# Designing a minibinder against a PadR family regulator

A surface that mixes tyrosine rings, exposed backbone and long charged side chains poses an awkward chemical problem. A binder has to cover the greasy parts while replacing the water it strips from the polar ones. This site, on a PadR family transcriptional regulator from Bombilactobacillus bombi, offered that mixture to an 80-residue helical minibinder. All structures and binding effects described here were computed, and none was measured.

Target sequence: MKGRDVVLGLLNTKSRSGYEIKEIVEDQLAYFFDASIGMIYPTLRNLEKEGKIQKTRVYQTDKPNKNVYTITDSGKKEFAQYLKSPIAQDIYKSDCLMRLYLGTELSDKEITHLIQQELKHKQELLQHLQDSYQDWQSKGMNKRQKITLDYGIATYKAAINALESAKQDLQP

Starting binder: SLEEEAFSFAFKVFEKMPKKMPNIDNLAEFKKEFIKALRKNAKNDDEKKLVKILLKNDGFGDMLDDATYHYMLALEKRKQ

Co-folded model of the target and the binder:
């Protein structure tokens, strides 16, 4: 999966501005798509140059200009080919787990602090998904999107449970 | 990439900008204030390099237009 596949997929559902794409990536996709939002405009530029999307600039006399992107037939074909391609392996990086694995120089107190920081971070991520769940349902969340959200919630809960157990095992 | 880092920095600065700017009568004034904010928030040589890359990038104008449009829409909703 590449950032261009995500941008094409979002434009395949409807025409959007670059800012709207940025908001969707940040608010709805961040728990399974770990990409910098800084990729949005460079990707839009490249897709436009390749004829995969078309930019329409809406000029207004009393409001800022609006740039709206629309997927072309060529862009739709590329996205369809992506959907038929073999699923790539997930990429996972955890600085916390790496320090637990390699950090033999860290004291039990330092390790407990690392686990506590990671727990707080995961709990915040879980809370964000749970808060977003109600908002997304009111906006017409479909069955397939619900699967991705349920998966994310379950994954955060499992990570939290494992870290809580590890913290308890380190207590005297 | 450095290009993606530059756009990420720009979004971070935009989120820090005042939610309410008095006397913004045209887009050029808002765009000038955003460019000022980019330069002001660049605290080290690495961030100054990102701003330089950003200002030369063909996509920055489009990002700036879209951010300005979104900002003005947010102000209009608050006045209603």
């Amino acid at each position: 999966m590449k950032g261009r596949d995500v941008v094409l997929g979002l434009l395949n559902t409807k025409s959007r501005s670059g800012y709207e794409i940025k908001e969707i990536v940040e608010d709805q996709l961040a728990y399974f798509f770990d990409a910098s939002i800084g990729m949005i405009y460079p990707t839009l530029r490249n897709l436009e140059k390749e004829g995969k999307i078309q930019k329409t600039r809406v000029y207004q006399t009393d409001k800022p200009n609006k740039n709206v992107y629309t997927i072309t037939d060529s862009g739709k074909k590329e996205f369809a080919q992506y959907l038929k391609s073999p699923i790539a392996q997930d990429i996972y990086k955890s600085d916390c787990l790496m320090r637990l694995y390699l950090g033999t120089e860290l004291s039990d107190k330092e390790i407990t602090h690392l686990i506590q920081q990671e727990l707080k971070h995961k709990q915040e991520l879980l809370q964000h998904l749970q808060d977003s769940y109600q908002d997304w349902q009111s906006k017409g969340m479909n069955k397939r999107q619900k699967i991705t959200l349920d998966y994310g919630i379950a994954t955060y809960k499992a990570a939290i449970n494992a870290l809580e157990s590890a913290k308890q095992d380190l207590q005297p | 990439s450095l290009e993606e880092e530059a756009f990420s920095f720009a979004f971070k600065v935009f989120e820090k900008m005042p939610k309410k700017m008095p006397n913004i009568d045209n887009l050029a004034e808002f765009k000038k204030e955003f460019i000022k904010a980019l330069r002001k928030n660049a605290k080290n040589d690495d961030e100054k390099k990102l701003v330089k890359i950003l200002l030369k990038n063909d996509g920055f104008g489009d990002m700036l237009d879209d951010a300005t449009y979104h900002y003005m829409l947010a102000l209009e909703k608050r006045k209603q």

Each variant was built on the incumbent, the best design up to that point, and compared with it. Substitutions are always in the binder, and the residues they touch belong to the target.

1. The first variant was Phe11Glu + Leu27Tyr + Asp66Tyr + Met72Ile. Phe11, in helix 1, lay against target Tyr19, Lys22, Ile37 and Tyr41. Asp66, in helix 4, hydrogen-bonded to Tyr41, while Leu27 and Met72 touched Pro64. Predicted binding was severely impaired, and no reliable bound arrangement emerged. Putting charge in a greasy patch and bulk in place of a small polar group may both have hurt.

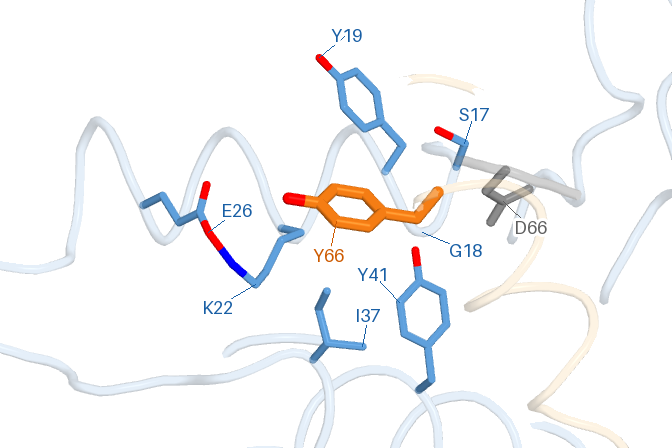
Asp66Tyr near target Tyr19 and Tyr41, with the old side chain gray, the new one orange and target residues blue. Here and below, any dashes link polar atoms that lie close in one sampled model; the discussion ignores those that don't recur across predictions.

2. Next came Lys48Arg + Gly59Ala. Lys48, in helix 3, had no lasting target contact, and Gly59, in helix 4, only grazed Tyr41. The pair was predicted to help binding and became the incumbent. Ala59 nestled against target Tyr41 and Arg45, and Arg45 gained polar links to binder Glu3 and Asn57. The added methyl plausibly filled a gap and steadied the helix, though a contribution from Arg48, still out of contact, could not be excluded.

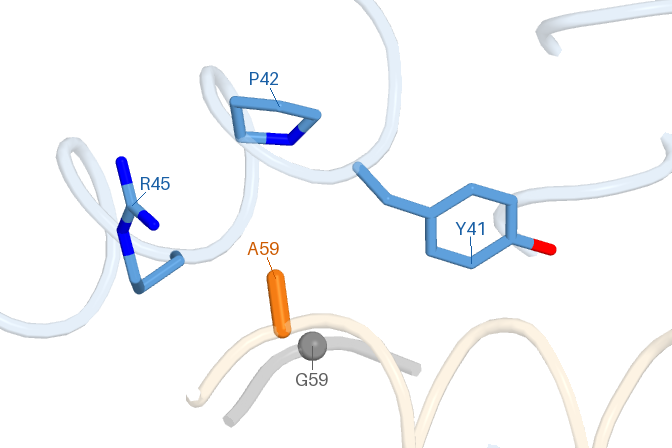
Gly59Ala beside target Tyr41, Pro42 and Arg45.

3. In Ser8Asp + Met63Phe, the original serine hydrogen-bonded to target Ser36 and the Gly38 backbone, and the methionine rested on Tyr41. Computed binding came out about equal to the incumbent's, so neither was kept. Both replacements reproduced the old contacts, which may explain the tie, although binder Glu3 and Asn57 lost their links to target Arg45.

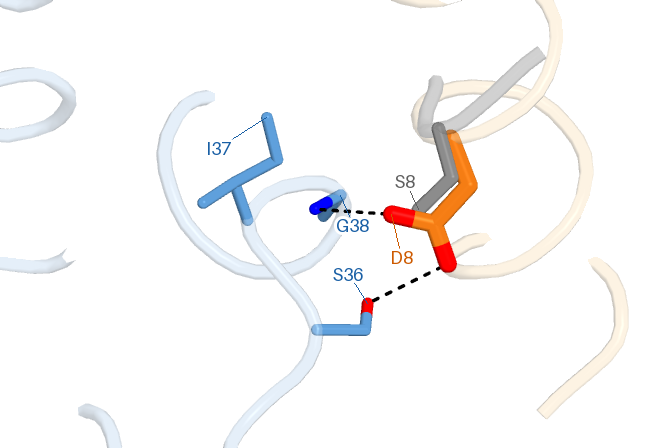
Ser8Asp with target Ser36, Ile37 and Gly38.

4. Glu4Met + Phe11Trp + Tyr69Val + Glu76Gln spanned helices 1 and 4. Glu4 lay on target Gly38 and Met39, Phe11 on Lys22, Ile37 and Tyr41, and Tyr69 on Pro64 and Lys66; Glu76 paired with Lys63. After these substitutions, the binder was expected to bind more loosely. Trp11 reached Tyr19, but binder Phe14 lost that ring, and the Lys63 salt bridge disappeared. No single culprit could be identified.

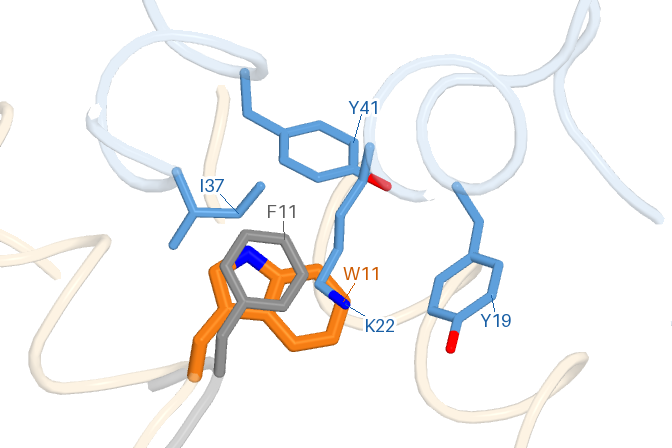
Phe11Trp among target Tyr19, Lys22, Ile37 and Tyr41.

5. Glu3Phe + Asp65Glu altered two acids. Glu3 touched target Pro42 and formed a salt bridge with Arg45, while Asp65 paired with Arg57. The prediction was for weakened binding. Glu65 kept its salt bridge and added a hydrogen bond to Asn67, but Phe3 merely brushed Gly38. Losing the contacts at position 3 seemed the likelier cost.

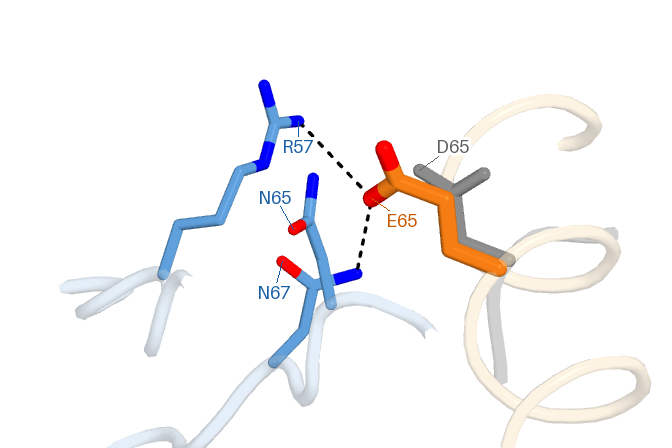
Asp65Glu near target Arg57, Asn65 and Asn67.

6. Ser8Leu + Phe11Trp + His70Tyr + Met72Tyr enlarged four side chains. Ser8 bonded to target Ser36 and Gly38, Phe11 covered Ile37 and its neighbors, His70 touched Tyr19, and Met72 touched Pro64. Modelled binding was essentially unchanged, and the incumbent stayed. Leu8 gave up the hydrogen bonds, while Tyr70 found one to target Ser17 and Tyr72 one to the target's Asp62 backbone. Gains and losses may have cancelled.

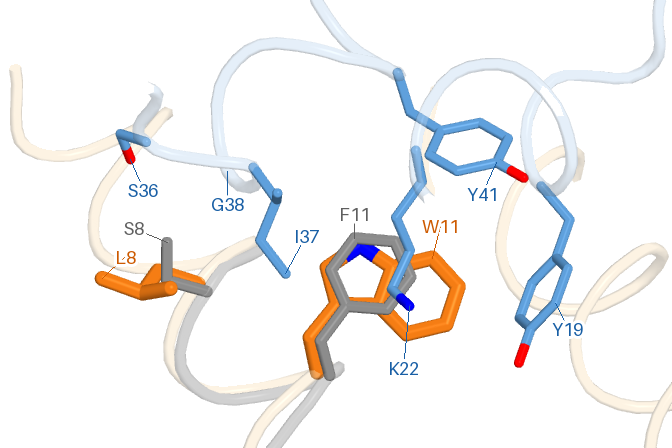
Phe11Trp and Ser8Leu against target Tyr19, Ser36, Ile37 and Tyr41.

7. Then came Glu3Phe + Leu27Ile + Asp66Glu + Leu73Ile. Glu3 engaged target Pro42 and Arg45, Leu27 in helix 2 touched Pro64, Asp66 bonded to Tyr41, and Leu73 had no regular partner. The set was predicted to hurt binding badly. Phe3 again abandoned Arg45, yet Glu66 kept Tyr41 and reached the backbone of Gly18 and Tyr19. The longer acid may have fitted with strain, but the contacts did not explain so large a drop.

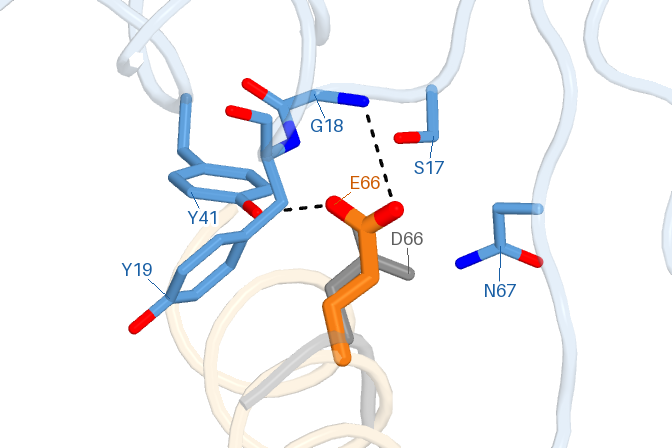
Asp66Glu beside target Gly18, Tyr19 and Tyr41.

8. Ser8Asp + Arg39Tyr + Asn57Ser + Ala67Leu revisited the serine bonded to target Ser36 and Gly38. Asn57, in a loop, bonded to Arg45, while Arg39 and Ala67 made no persistent target contact. Computed binding came out stronger, and all four were carried forward. Leu67, in helix 4, now met target Tyr19, and Asp8 added a bond to the Ile37 backbone; Tyr39 and Ser57 stayed clear of the target. Since Asp8 had brought no gain in variant 3, covering the tyrosine was an attractive but unproven explanation.

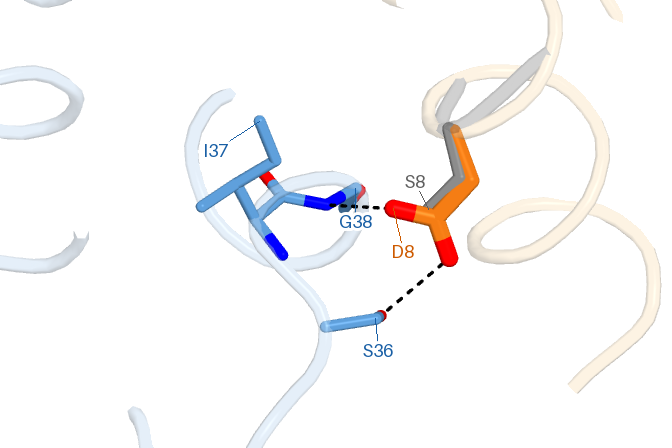
Ser8Asp alongside target Ser36, Ile37 and Gly38.

9. Phe14Ser + Ala59Arg replaced a helix 1 ring lying on target Tyr19 and the methyl beside Tyr41 and Arg45. The resulting binder was expected to hold on more loosely. Ser14 lost contact with the target. Arg59 formed a salt bridge with Glu48 but also approached the positive Lys55. Uncovering Tyr19 and bringing like charges together could each have outweighed the new pairing.

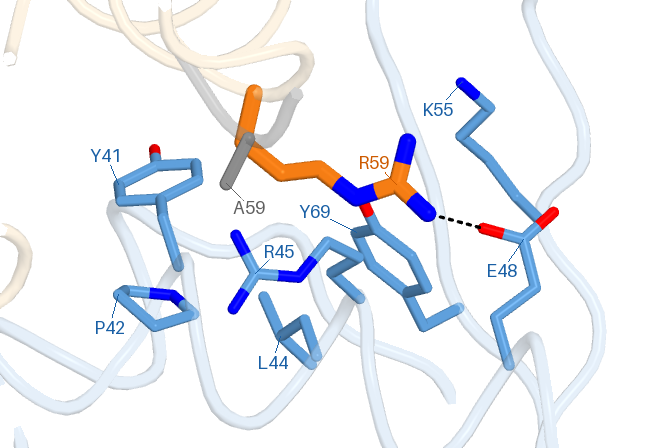
Ala59Arg among target Tyr41, Arg45, Glu48 and Lys55.

10. Asp65Tyr + Asp66Val exchanged neighboring acids in helix 4. Asp65 paired with target Arg57, and Asp66 by now bonded to the Gly18 and Tyr19 backbone as well as Tyr41. The prediction was for far weaker binding. Tyr65 spread over target Arg57, Asn65, Lys66 and Asn67, bonding to Asn65, while Val66 simply leaned on Tyr41. Broader packing apparently could not repay the lost salt bridge and hydrogen bonds.

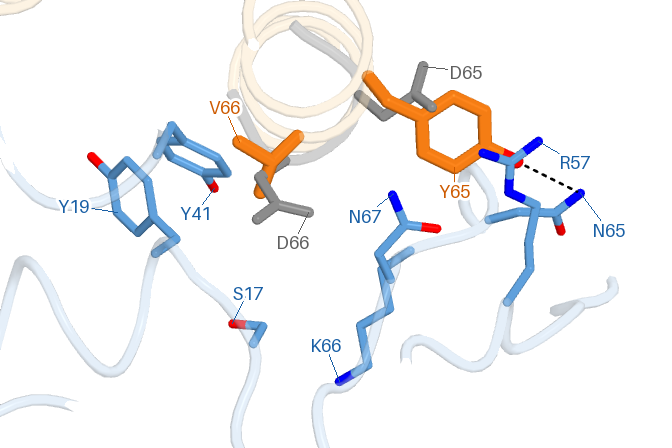
Asp65Tyr and Asp66Val facing target Tyr19, Tyr41, Arg57 and Asn67.

11. In Phe7Tyr + Leu67Arg + Tyr69Phe + Met72Phe, the original Phe7 of helix 1 sat on target Gly38, Tyr41 and Pro42. Leu67 covered Tyr19, and Tyr69 and Met72 touched Pro64. Modelled binding was heavily impaired. The new rings kept the same partners, but Arg67 and binder Phe14 both left Tyr19. That exposure, or an awkwardly buried hydroxyl on Tyr7, may have been responsible.

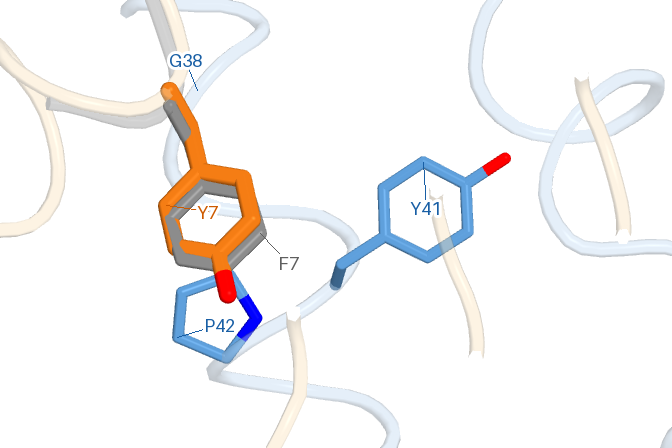
Phe7Tyr over target Gly38, Tyr41 and Pro42.

12. Tyr69Glu + Leu73Trp lay farther along helix 4, where Tyr69 rested on target Pro64 and Lys66 and Leu73 had no stable contact. The pair was predicted to leave binding much as it was and was not adopted. Glu69 touched the same residues, and Trp73 only skimmed Lys63, suggesting that this loop did not require an aromatic partner at position 69.

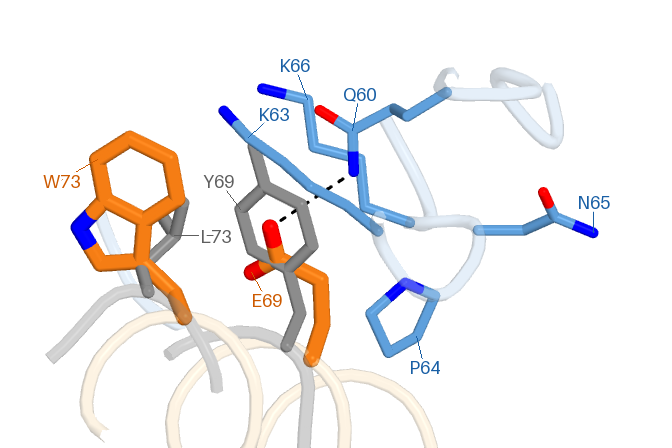
Tyr69Glu and Leu73Trp near target Lys63, Pro64 and Lys66.

13. Glu4Met + Phe7Trp changed the start of helix 1, where Glu4 met target Gly38 and Met39, and Phe7 met Gly38, Tyr41 and Pro42. Computed binding came out far weaker. Trp7 kept its neighbors, but Met4 shifted from Gly38 to Ser36, and binder Glu3 lost Pro42. The bigger ring may have nudged the helix out of place, though removing the acid could also have mattered.

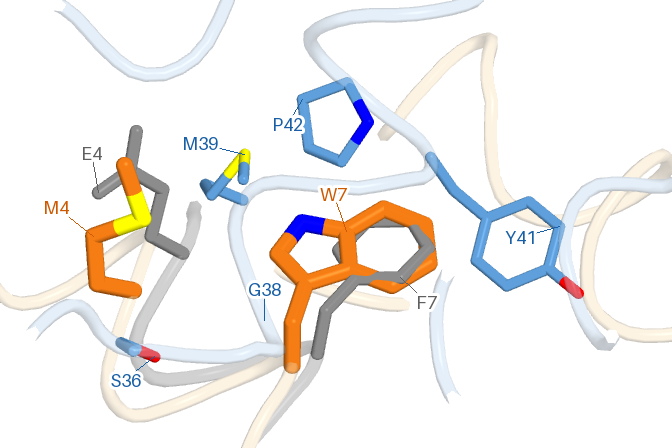
Phe7Trp and Glu4Met against target Gly38, Met39, Tyr41 and Pro42.

14. Glu4Lys + Phe11Tyr + Tyr69Trp + Leu73Phe followed. Glu4 touched target Gly38 and Met39, Phe11 touched Lys22, Ile37 and Tyr41, Tyr69 touched Pro64 and Lys66, and Leu73 stood apart. This binder was expected to bind less tightly. Contacts changed little, except that binder Phe14 left Tyr19 and Phe73 grazed Lys63. A positive charge facing an already basic site was one possible cost.

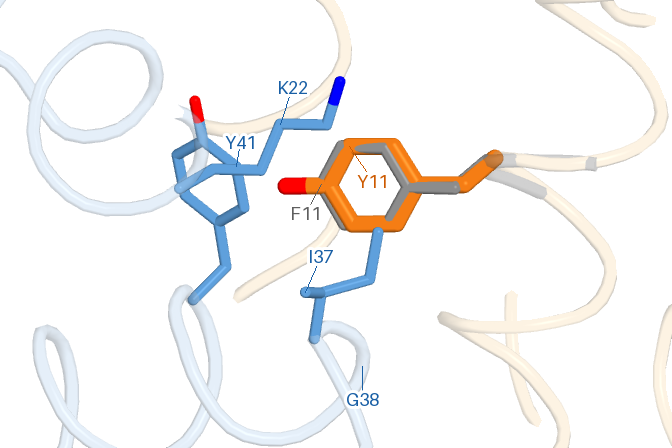
Phe11Tyr beside target Lys22, Ile37 and Tyr41.

15. Glu4Arg + Leu27Tyr + Ala59Gln + Asp66Ser touched several parts of the site. Glu4 lay on target Gly38 and Met39, Leu27 on Pro64, and Ala59 on Tyr41 and Arg45; Asp66 bonded to Gly18, Tyr19 and Tyr41. Predicted binding fell sharply. Tyr27 gained a bond to the Lys63 backbone, but Ser66 retained only Tyr41. Serine was probably too short to reach the backbone that aspartate had engaged, although the other substitutions may have shared the blame.

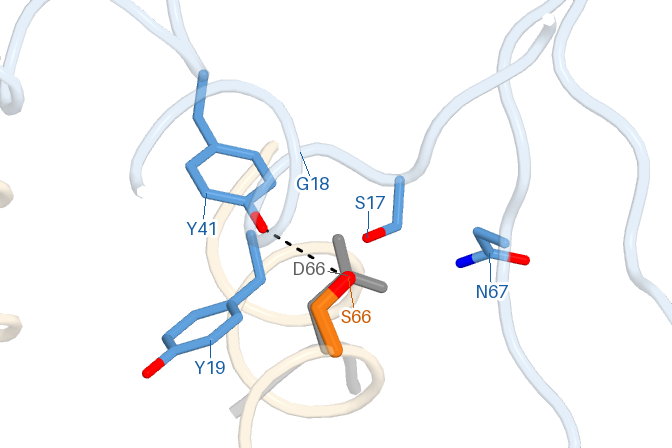
Asp66Ser near target Gly18, Tyr19 and Tyr41.

16. Before Glu4Arg + Phe7Gln + Leu67Ala + Thr68Ile, Glu4 and Phe7 covered the target helix from Gly38 to Pro42, Leu67 met Tyr19, and Thr68 met Pro64. Modelled binding was greatly impaired. Ala67 still touched Tyr19, but Gln7 lost Tyr41, and binder Phe14 and Ala59 slipped off Tyr19 and Arg45, respectively. Thinner hydrophobic cover over the tyrosines was a reasonable explanation.

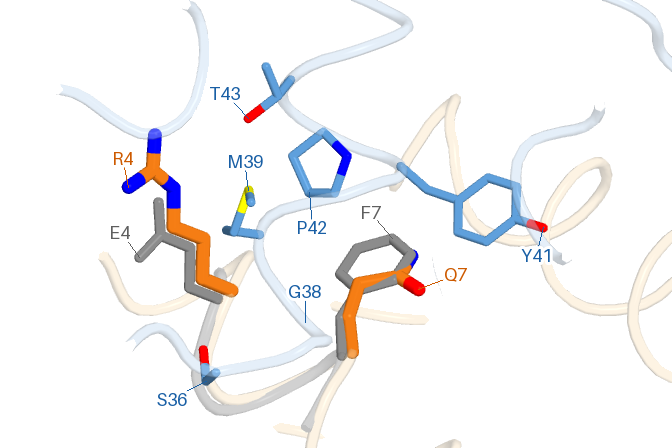
Glu4Arg and Phe7Gln by target Gly38, Met39, Tyr41 and Pro42.

17. Asp8Ser + Tyr69His restored the serine where Asp8 bonded to target Ser36, Ile37 and Gly38, and shrank the ring on Pro64 and Lys66. The prediction showed no real change in binding, so the incumbent remained. Ser8 dropped the Ile37 bond, while His69 kept both partners. Both positions appeared tolerant, a further hint that Asp8 had not driven the gain in variant 8.

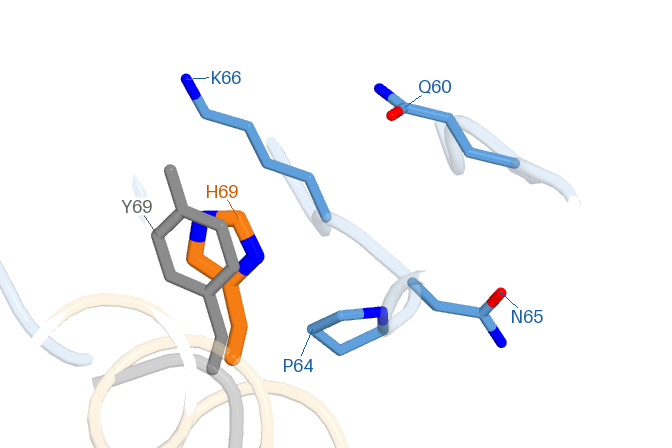
Tyr69His next to target Pro64, Asn65 and Lys66.

18. Asp66Val + Tyr69Trp replaced the acid bonded to target Gly18, Tyr19 and Tyr41 and the ring on Pro64 and Lys66. Computed binding came out much weaker. Both new side chains touched Tyr19, while binder Phe14 and Leu67 lost it, and the hydrogen bonds at position 66 vanished. Trp69 had accompanied a smaller loss in variant 14, so leaving the target's polar groups facing valine was probably the larger problem.

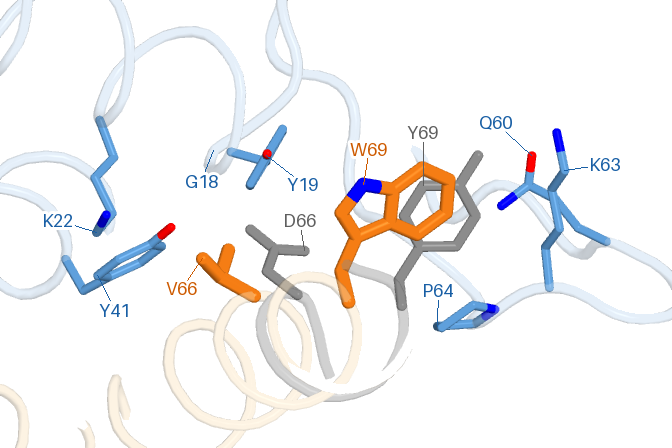
Asp66Val and Tyr69Trp around target Tyr19, Tyr41 and Pro64.

The best design was variant 8, carrying Ser8Asp + Arg39Tyr + Lys48Arg + Asn57Ser + Gly59Ala + Ala67Leu. It had a confidently modelled interface and was predicted to bind far better than the start.

Final binder: SLEEEAFDFAFKVFEKMPKKMPNIDNLAEFKKEFIKALYKNAKNDDERKLVKILLKSDAFGDMLDDLTYHYMLALEKRKQ

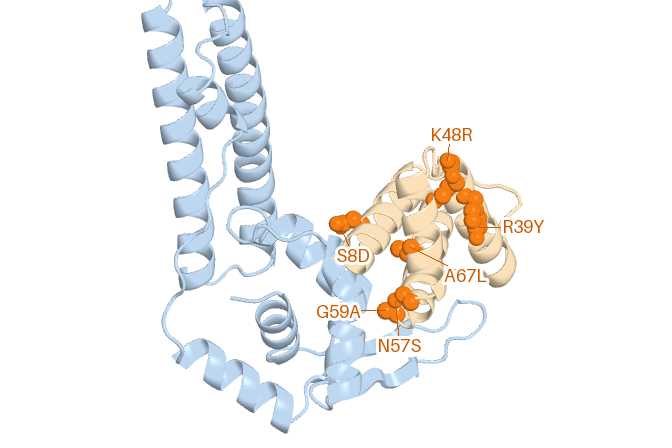
The final complex, with the target pale blue, the binder pale orange and side chains that differ from the start shown as orange spheres.

What did this target want? Substitutions always came in groups, so each preference is an inference. The predictions favored close hydrophobic cover of target Tyr19 and Tyr41: binder Phe7 and Phe11 around Tyr41, Phe14 and Leu67 on Tyr19, and a small Ala59 beside Tyr41 and Arg45. Within that cover they favored the short acid Asp66, bonded to Tyr41 and the Gly18 and Tyr19 backbone. Every variant replacing binder Phe7 or Asp66 fared far worse, even when the replacement was a close chemical relative.

Around the rim, the predictions favored acids, with binder Glu15, Asp58, Asp62 and Asp65 facing target Lys22, Arg45, Lys55 and Arg57, and with Glu3 and Glu4 retained. Binder positions 8, 69 and 73 allowed more freedom. They argued against a positive charge at binder positions 4 and 67, a long side chain at 59, a charge at 11, and any trade of the hydrogen bonds at 66 for extra packing.